# A nanobody against Proton pump-interactor 1-like

Our target was Proton pump-interactor 1-like, a protein from fabid plants, or possibly one domain of it. The site combined a helical surface with neighboring loops.

The target sequence: MKALRDDNRQFKSIIDEKIKEIEPLNQALGKLRNANNVGRNGGLCSSEEELNAVIQSLQYHIQHESIPLSEEKQILREIKQLEGTREKVIANAAMRTKLQDSMVQKEALQDQVKVRNVKLNPILFY

The starting nanobody: QVQLVQSGGGLVQAGGSLRLSCAASVRIFSIRYMGWYRQAPGKQRELVADINSGGGPFYADSGKGRFTISRDNAKNTVYLQMNRLKPEDTAVYYCHALYRSGLWSKAWGQGTQVTVSS

Backbone model:
Amino acid sequence: MKALRDDNRQFKSIIDEKIKEIEPLNQALGKLRNANNVGRNGGLCSSEEELNAVIQSLQYHIQHESIPLSEEKQILREIKQLEGTREKVIANAAMRTKLQDSMVQKEALQDQVKVRNVKLNPILFY
Amino acid sequence: QVQLVQSGGGLVQAGGSLRLSCAASVRIFSIRYMGWYRQAPGKQRELVADINSGGGPFYADSGKGRFTISRDNAKNTVYLQMNRLKPEDTAVYYCHALYRSGLWSKAWGQGTQVTVSS
Repeated sequence: MKALRDDNRQFKSIIDEKIKEIEPLNQALGKLRNANNVGRNGGLCSSEEELNAVIQSLQYHIQHESIPLSEEKQILREIKQLEGTREKVIANAAMRTKLQDSMVQKEALQDQVKVRNVKLNPILFY
Repeated sequence: QVQLVQSGGGLVQAGGSLRLSCAASVRIFSIRYMGWYRQAPGKQRELVADINSGGGPFYADSGKGRFTISRDNAKNTVYLQMNRLKPEDTAVYYCHALYRSGLWSKAWGQGTQVTVSS
């Protein structure tokens, strides 16, 4: 009984630390999603792979489609602007990965606490 | 954010025809390019065809003369009619849209398998 309760306190302490790690990441990512959904901040790509695909698609059409010179110049400026977002895109993707990893760890520990609570006091923990 | 839902595809014998469909969550005339890429096993994803916001079609060499892209603005849907299919056309076909949401963004459909048996 004492060993199960000591383990439960350790798991709850680790869960609390994961929650403190998760909360600022969630808030930061939530602000980015709201800005992207409204379209006000230019709709940052969600990953470097997506950013590369967008740039490659624009470059492909400039090279293979007959486009007026003024439109081509505008697209080239926009490609440069997209390249300028690369570091932020990478950083935000890394933040999403860290959030996902922390949430998986938190959920696994919460499941362990639920199992131990049932074992300790099955009638009282319902 | 633009969502694309694909339909069509499947197994067909060489020389046969298939029509792929892709419906967009927004009006397709507000999308700069919408159409199809494909990816065969062991190859890079390649553009097949798309249609610009003004309705002008573009065809990559792989399907030129055999494939026709079209749109139905009322249904927010683009179609790829693929005729005289060859085993080399076997691939996963992805609908794509390139559009502005401030900066440029790209959306992909879920993919559909096209298999052409010899």

Every structure and binding outcome here was computed, with nothing measured in an assay. Numbering ran sequentially along each chain, without an antibody scheme. A script made substitutions in the best binder so far, which I'll call the baseline.

## The binder's loops

The first mutant had arginine in place of Gly56 in CDR2 and glycine in place of Leu103 in CDR3. The predicted binding call was a loss. Leu103 had rested against target Gly42, Gln81 and Leu82, packing that glycine could hardly replace, but no reliable pose emerged to test that explanation.

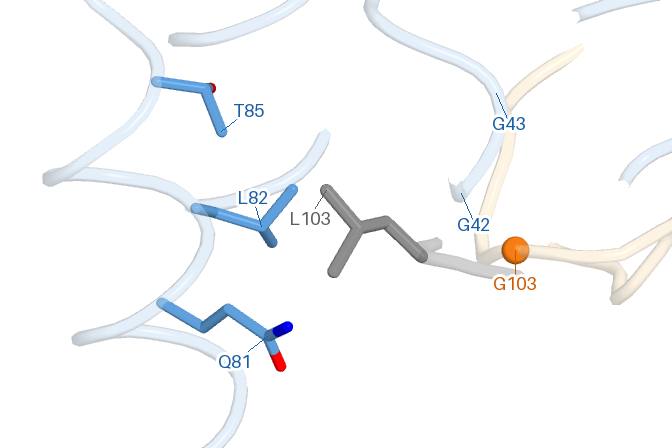
Glycine (orange) in place of Leu103 (gray), overlaid on the earlier pose, with target Gly42, Gln81 and Leu82 (blue). Only one of the repeated predictions is pictured each time, with dashes for its possible hydrogen bonds; a bond that most other predictions lack is treated as absent in the text.

The next repeated both substitutions, adding leucine in place of Ile31 in CDR1 and arginine in place of Tyr99 in CDR3. The modelled interface was plausibly more stable, and this became the baseline. In a shifted pose, binder Arg56 formed a salt bridge with target Glu71, and binder Arg32 with target Glu78, while binder Tyr33 and Tyr37 lost hydrogen bonds. Neither added residue made steady contact, leaving their contribution unexplained.

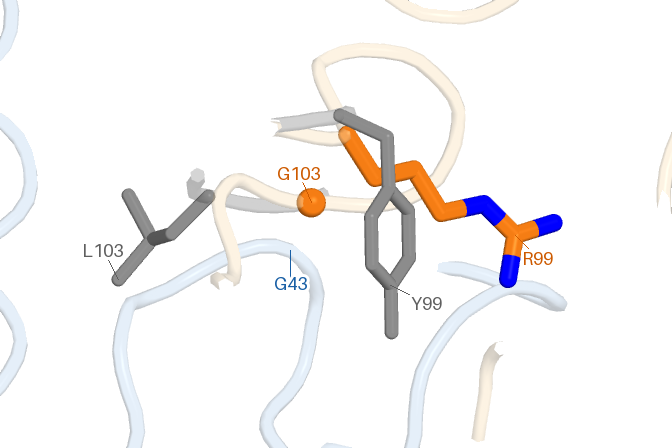
Glycine in place of Leu103 and arginine in place of Tyr99, with target Gly43 and the old binder overlaid.

A mutant carrying threonine in place of Phe29 in CDR1 and methionine in place of Lys106 in CDR3 outperformed the baseline in predicted binding, and replaced it. Met106 lost lysine's hydrogen bond to target Ser57 but still lay against target Ala53 and Val54, which perhaps suited an uncharged chain. Binder Trp104 gained a hydrogen bond to target Glu78 as Arg32 lost its bridge there. Position 29 made no steady contact, though its effect was not isolated.

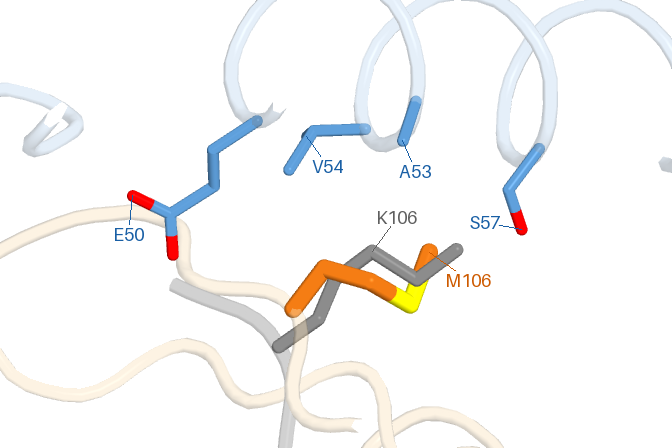
Methionine in place of Lys106, with target Ala53, Val54 and Ser57.

## Around the target's glutamates

With threonine in place of Arg32, histidine in place of Tyr33, serine in place of Arg56 and histidine in place of Gly102, predicted binding strength seemed far lower. The binder moved toward target Asp7, Gln10 and Phe11. Gone were Arg32's bridge to target Glu71, Arg56's bridge, by then to target Glu65, and Gly102's backbone hydrogen bond to target Gly43.

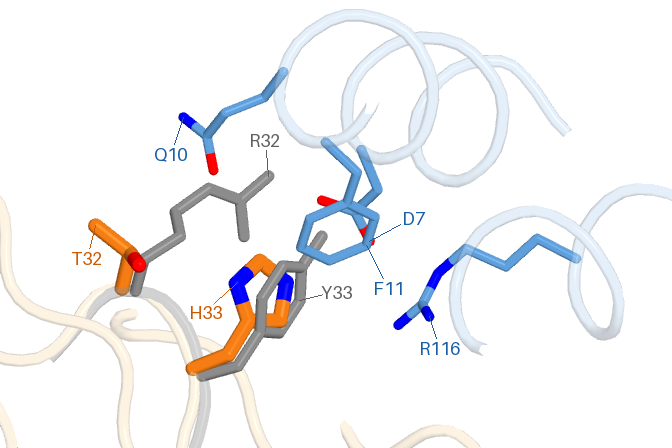
Histidine in place of Tyr33 and threonine in place of Arg32, with target Asp7, Gln10 and Phe11 and the old binder overlaid.

For serine in place of Arg56 with tyrosine in place of Arg100 in CDR3, the computed call was essentially no change, and the baseline stayed. Salt bridges to target Glu65 and Glu78 disappeared, while Tyr100 hydrogen-bonded to the backbone of target Asn41. Perhaps that compensated, or those bridges contributed little.

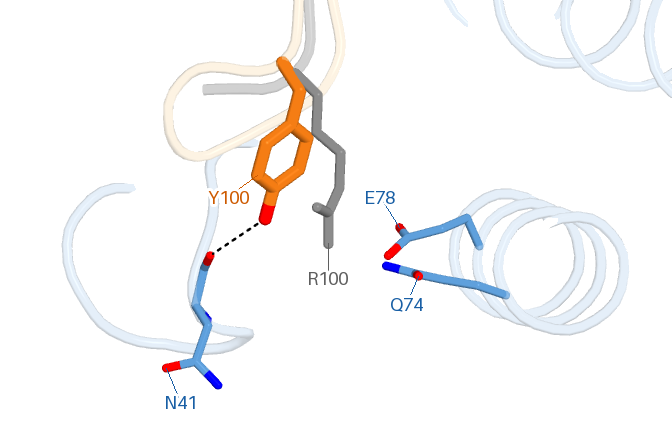
Tyrosine in place of Arg100, with target Asn41 and Glu78.

## The hydrophobic patch and target His61

Next came leucine in place of both Tyr33 and Asp50, lysine in place of Arg56 and asparagine in place of Trp104. The predicted interface was plausibly far less stable, with no dependable pose. Binder Tyr33 and Asp50 had held target His61, while Trp104 in CDR3 had covered target Val54, Leu58, Glu78 and Leu82. Small, polar asparagine probably suited that largely greasy patch poorly.

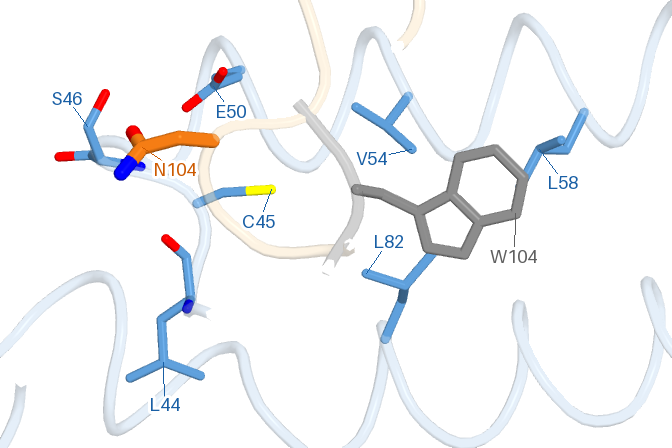
Asparagine in place of Trp104, overlaid on the earlier pose, with target Val54, Leu58 and Leu82.

The binder carrying threonine in place of Pro57 in CDR2 and alanine in place of Met106 fell far below the baseline in predicted binding. Ala106 kept the backbone hydrogen bond to target Glu50 but no longer covered target Ala53 and Val54. Position 57 made no steady contact, although losing proline might have loosened its loop.

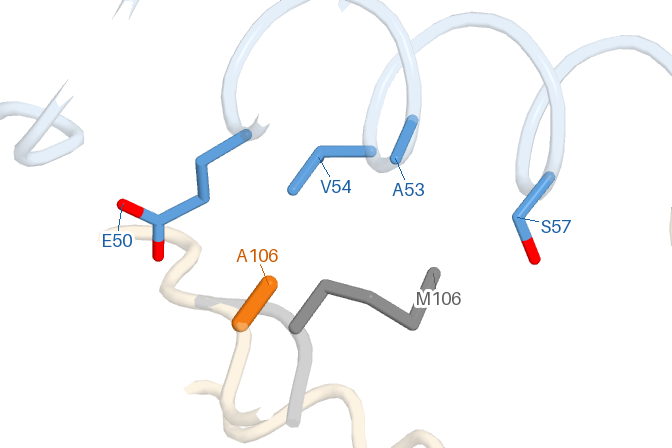
Alanine in place of Met106, with target Glu50, Ala53 and Val54.

With glutamine in place of both Tyr33 and Phe58, tyrosine in place of Arg56 and threonine in place of Gly102, expected binding strength was much lower. Phe58 in CDR2 had nestled against target Tyr60, His61, His64 and Glu65. Losing its ring might have mattered, but the new pose was too uncertain to say.

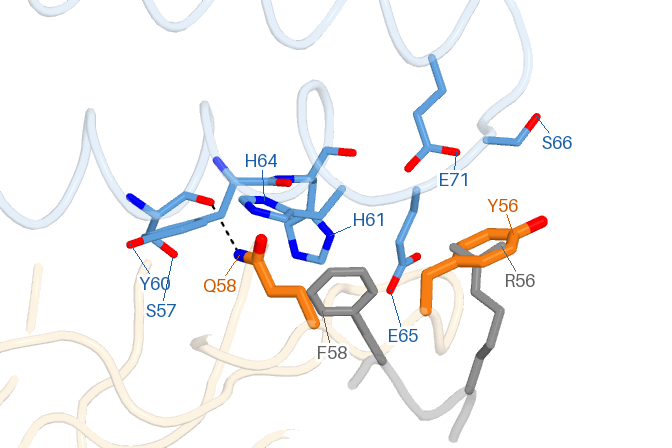
Glutamine in place of Phe58 and tyrosine in place of Arg56, with target Tyr60, His61, His64 and Glu65.

## CDR1 and the loop around target Gly43

For tyrosine in place of Arg32, phenylalanine in place of Tyr33, asparagine in place of Asp50 and serine in place of Gly102, the prediction was a large loss. Both new rings touched target His61, but Asn50 lost aspartate's hydrogen bond to it, and Ser102 lost the backbone bond to target Gly43. The bridges to target Glu65 and Glu71 also went, suggesting that packing could not offset these polar losses.

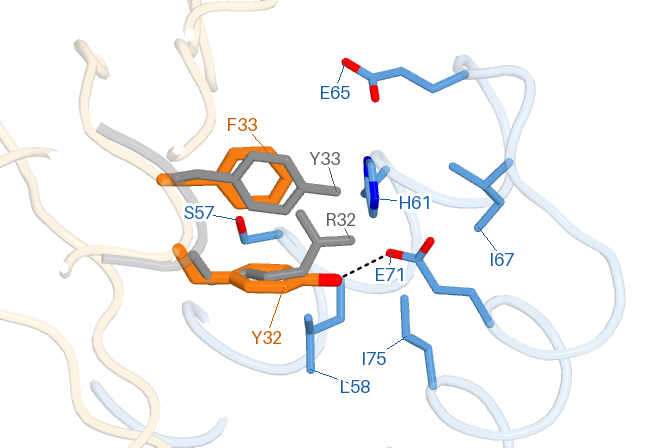
Phenylalanine in place of Tyr33 and tyrosine in place of Arg32, with target Leu58, His61 and Glu71.

With leucine in place of Arg32 and valine in place of Gly102, the modelled interface was plausibly much less stable. Links to target Glu71 and Gly43 vanished, and a different pose put Leu32 against target Gln10. Branched valine might have resisted a backbone shape that glycine allowed.

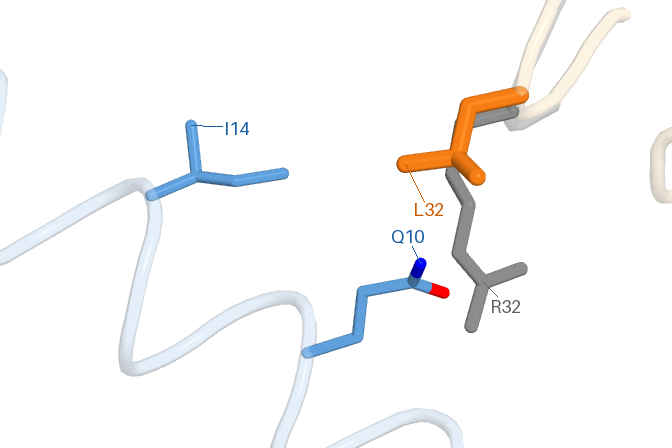
Leucine in place of Arg32, with target Gln10 and Ile14 and the old binder overlaid.

## Along the target's helices

A mutant with phenylalanine in place of Leu98 and tyrosine in place of Trp104 was predicted to underperform the baseline badly. Both original CDR3 residues had pressed against target Val54 and Leu58. No trustworthy pose emerged, hinting that this patch needed a particular shape as well as hydrophobicity.

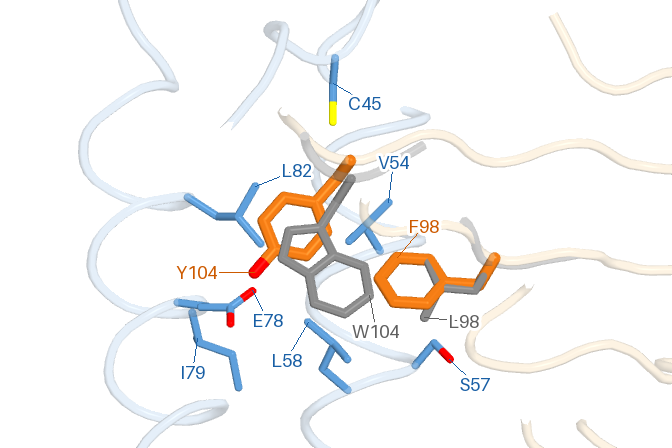
Tyrosine in place of Trp104 and phenylalanine in place of Leu98, overlaid on the earlier pose, with target Val54 and Leu58.

With asparagine in place of Arg32 and tryptophan in place of Arg100, computed binding strength seemed far lower. Bridges to target Glu71 and Glu78 were lost, and in a different pose Trp100 merely grazed target Glu17. Lost charge could not be separated from poor fit.

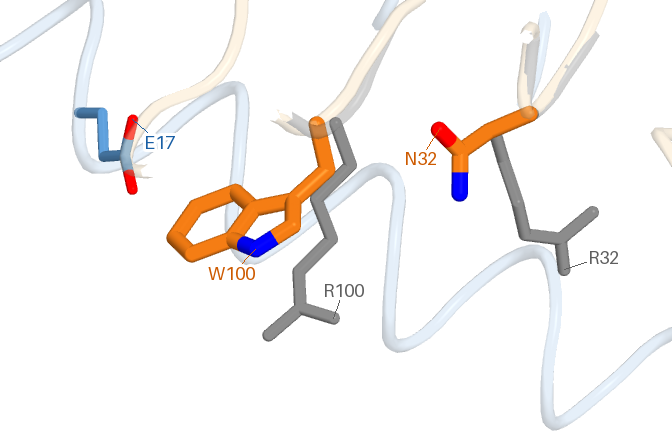
Tryptophan in place of Arg100 and asparagine in place of Arg32, with target Glu17 and the old binder overlaid.

Then came valine in place of Tyr33, isoleucine in place of Leu98, phenylalanine in place of Trp104 and leucine in place of Met106. The predicted call was a heavy loss. The pose changed, and all three substituted CDR3 residues left target Val54. Phenylalanine also lacked the ring NH with which tryptophan could bond to target Glu78.

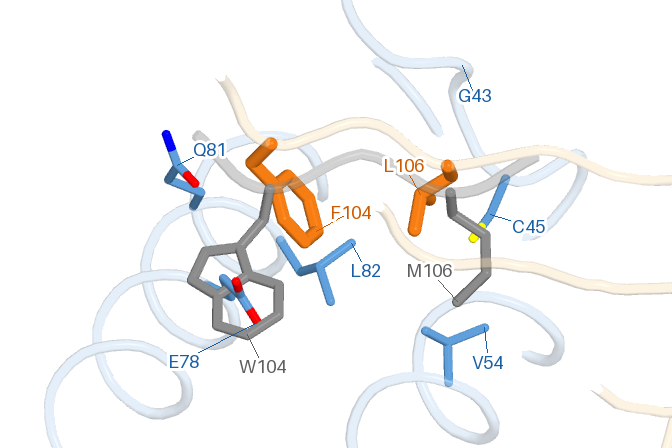
Phenylalanine in place of Trp104 and leucine in place of Met106, with target Cys45, Val54 and Glu78 and the old binder overlaid.

Threonine in place of Asp50, with tryptophan in place of Arg100, left the computed interface plausibly far less stable. The original residues had bonded to target His61 and Glu78, respectively. Neutral threonine was possibly a poorer histidine partner, but without a credible pose the cause stayed open.

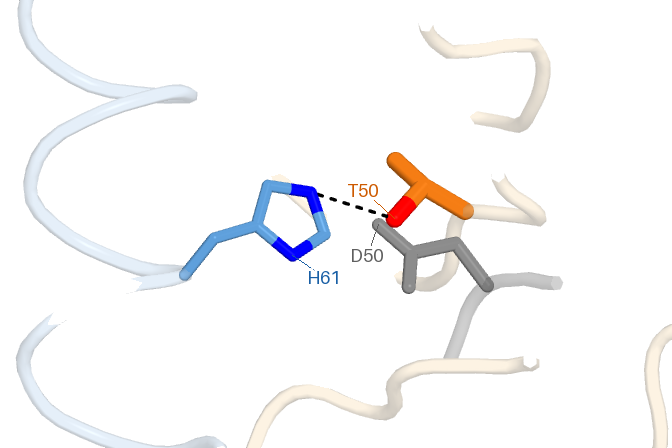
Threonine in place of Asp50, with target His61.

Another mutant carried asparagine in place of Arg56, arginine in place of Phe58, alanine in place of Arg100 and glutamine in place of Gly103. It trailed far behind the baseline in predicted binding. The pose shifted, and position 58 left target Tyr60 and His64. New hydrogen bonds, including Arg58 to target His61 and Gln103 to the backbone of target Leu44, apparently did not compensate.

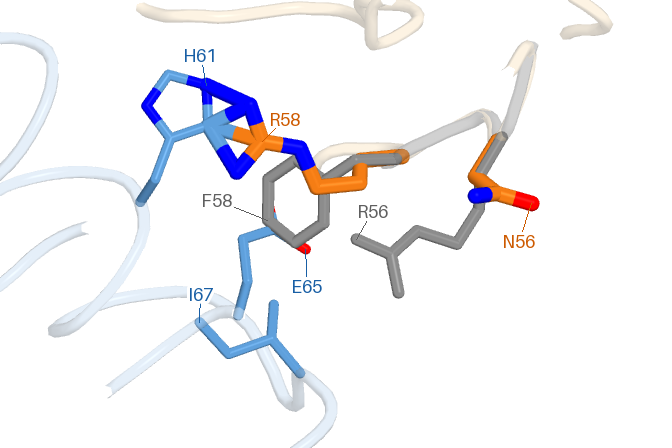
Arginine in place of Phe58 and asparagine in place of Arg56, with target His61, Glu65 and Ile67 and the old binder overlaid.

## Around target Gly43 and Glu50

With tyrosine in place of Arg32, glutamine in place of Arg100, asparagine in place of Gly102 and arginine in place of Ser105, predicted binding strength seemed higher, and all four entered the baseline. Tyr32 leaned on target Leu58, and Arg105 formed a salt bridge with target Glu50, which serine had only brushed. Asn102 kept the backbone bond to target Gly43 and added a side-chain bond, perhaps because asparagine tolerates glycine-like backbone shapes. Together these apparently outweighed the lost bridges to target Glu71 and Glu78.

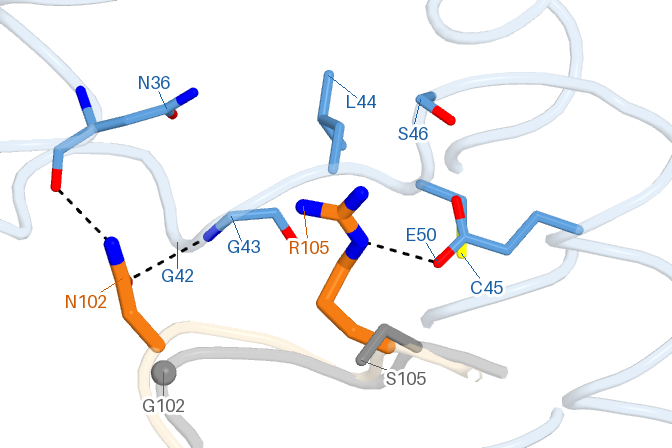
Asparagine in place of Gly102 and arginine in place of Ser105, with target Gly43 and Glu50.

For glutamate in place of Asp50, proline in place of Leu98, lysine in place of Asn102 and phenylalanine in place of Met106, the predicted call was a large loss. No convincing pose remained. These positions had engaged target His61, Leu58, Gly43 and Ala53, respectively, so several anchors were probably disturbed at once.

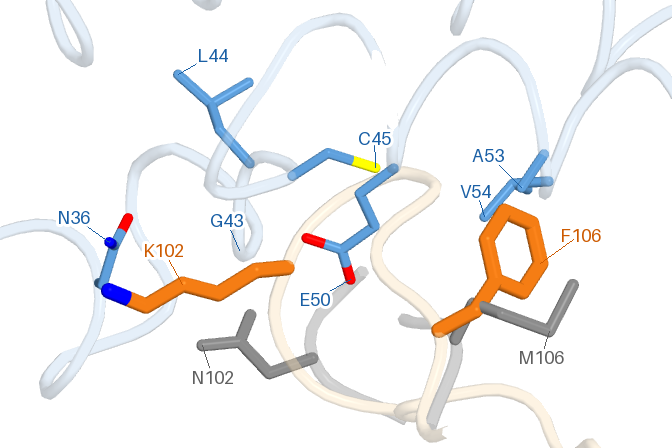
Phenylalanine in place of Met106 and lysine in place of Asn102, overlaid on the earlier pose, with target Gly43, Ala53 and Val54.

## The whole interface

The best design carried Thr29, Leu31, Tyr32, Arg56, Arg99, Gln100, Asn102, Gly103, Arg105 and Met106. Its predicted binding was far better than the starting nanobody's, with moderate confidence in the interface.

Its sequence: QVQLVQSGGGLVQAGGSLRLSCAASVRITSLYYMGWYRQAPGKQRELVADINSGGRPFYADSGKGRFTISRDNAKNTVYLQMNRLKPEDTAVYYCHALRQSNGWRMAWGQGTQVTVSS

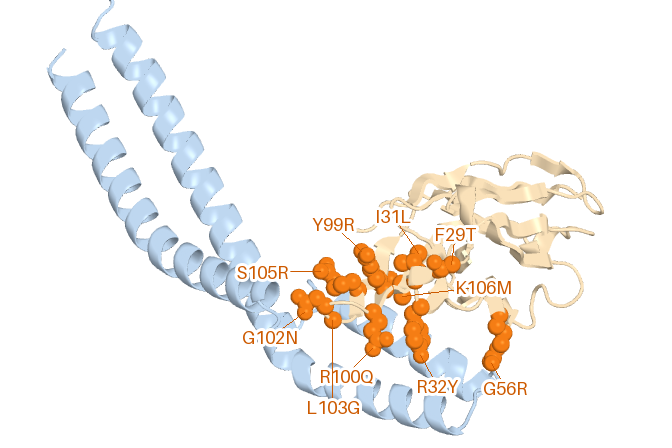
The final complex, with the target pale blue, the binder pale orange and side chains differing from the start as orange spheres.

So what did this target want? The predictions favored hydrophobic Leu98, Trp104 and Met106 over target Ala53, Val54, Leu58 and Leu82. Around target His61, they favored the binder's aromatic Tyr33 and Phe58 and hydrogen-bonding Asp50. Glycine or asparagine at binder position 102 preserved the backbone link to target Gly43. Binder arginines at 56 and 105 paired with target glutamates, while those at 32 and 100 were replaceable in one combination.

The predictions argued against reshaping the hydrophobic cluster, even conservatively, removing the ring at 58, replacing Asp50 or breaking the backbone link at 102. Because substitutions always came in groups, each of these preferences remained an inference.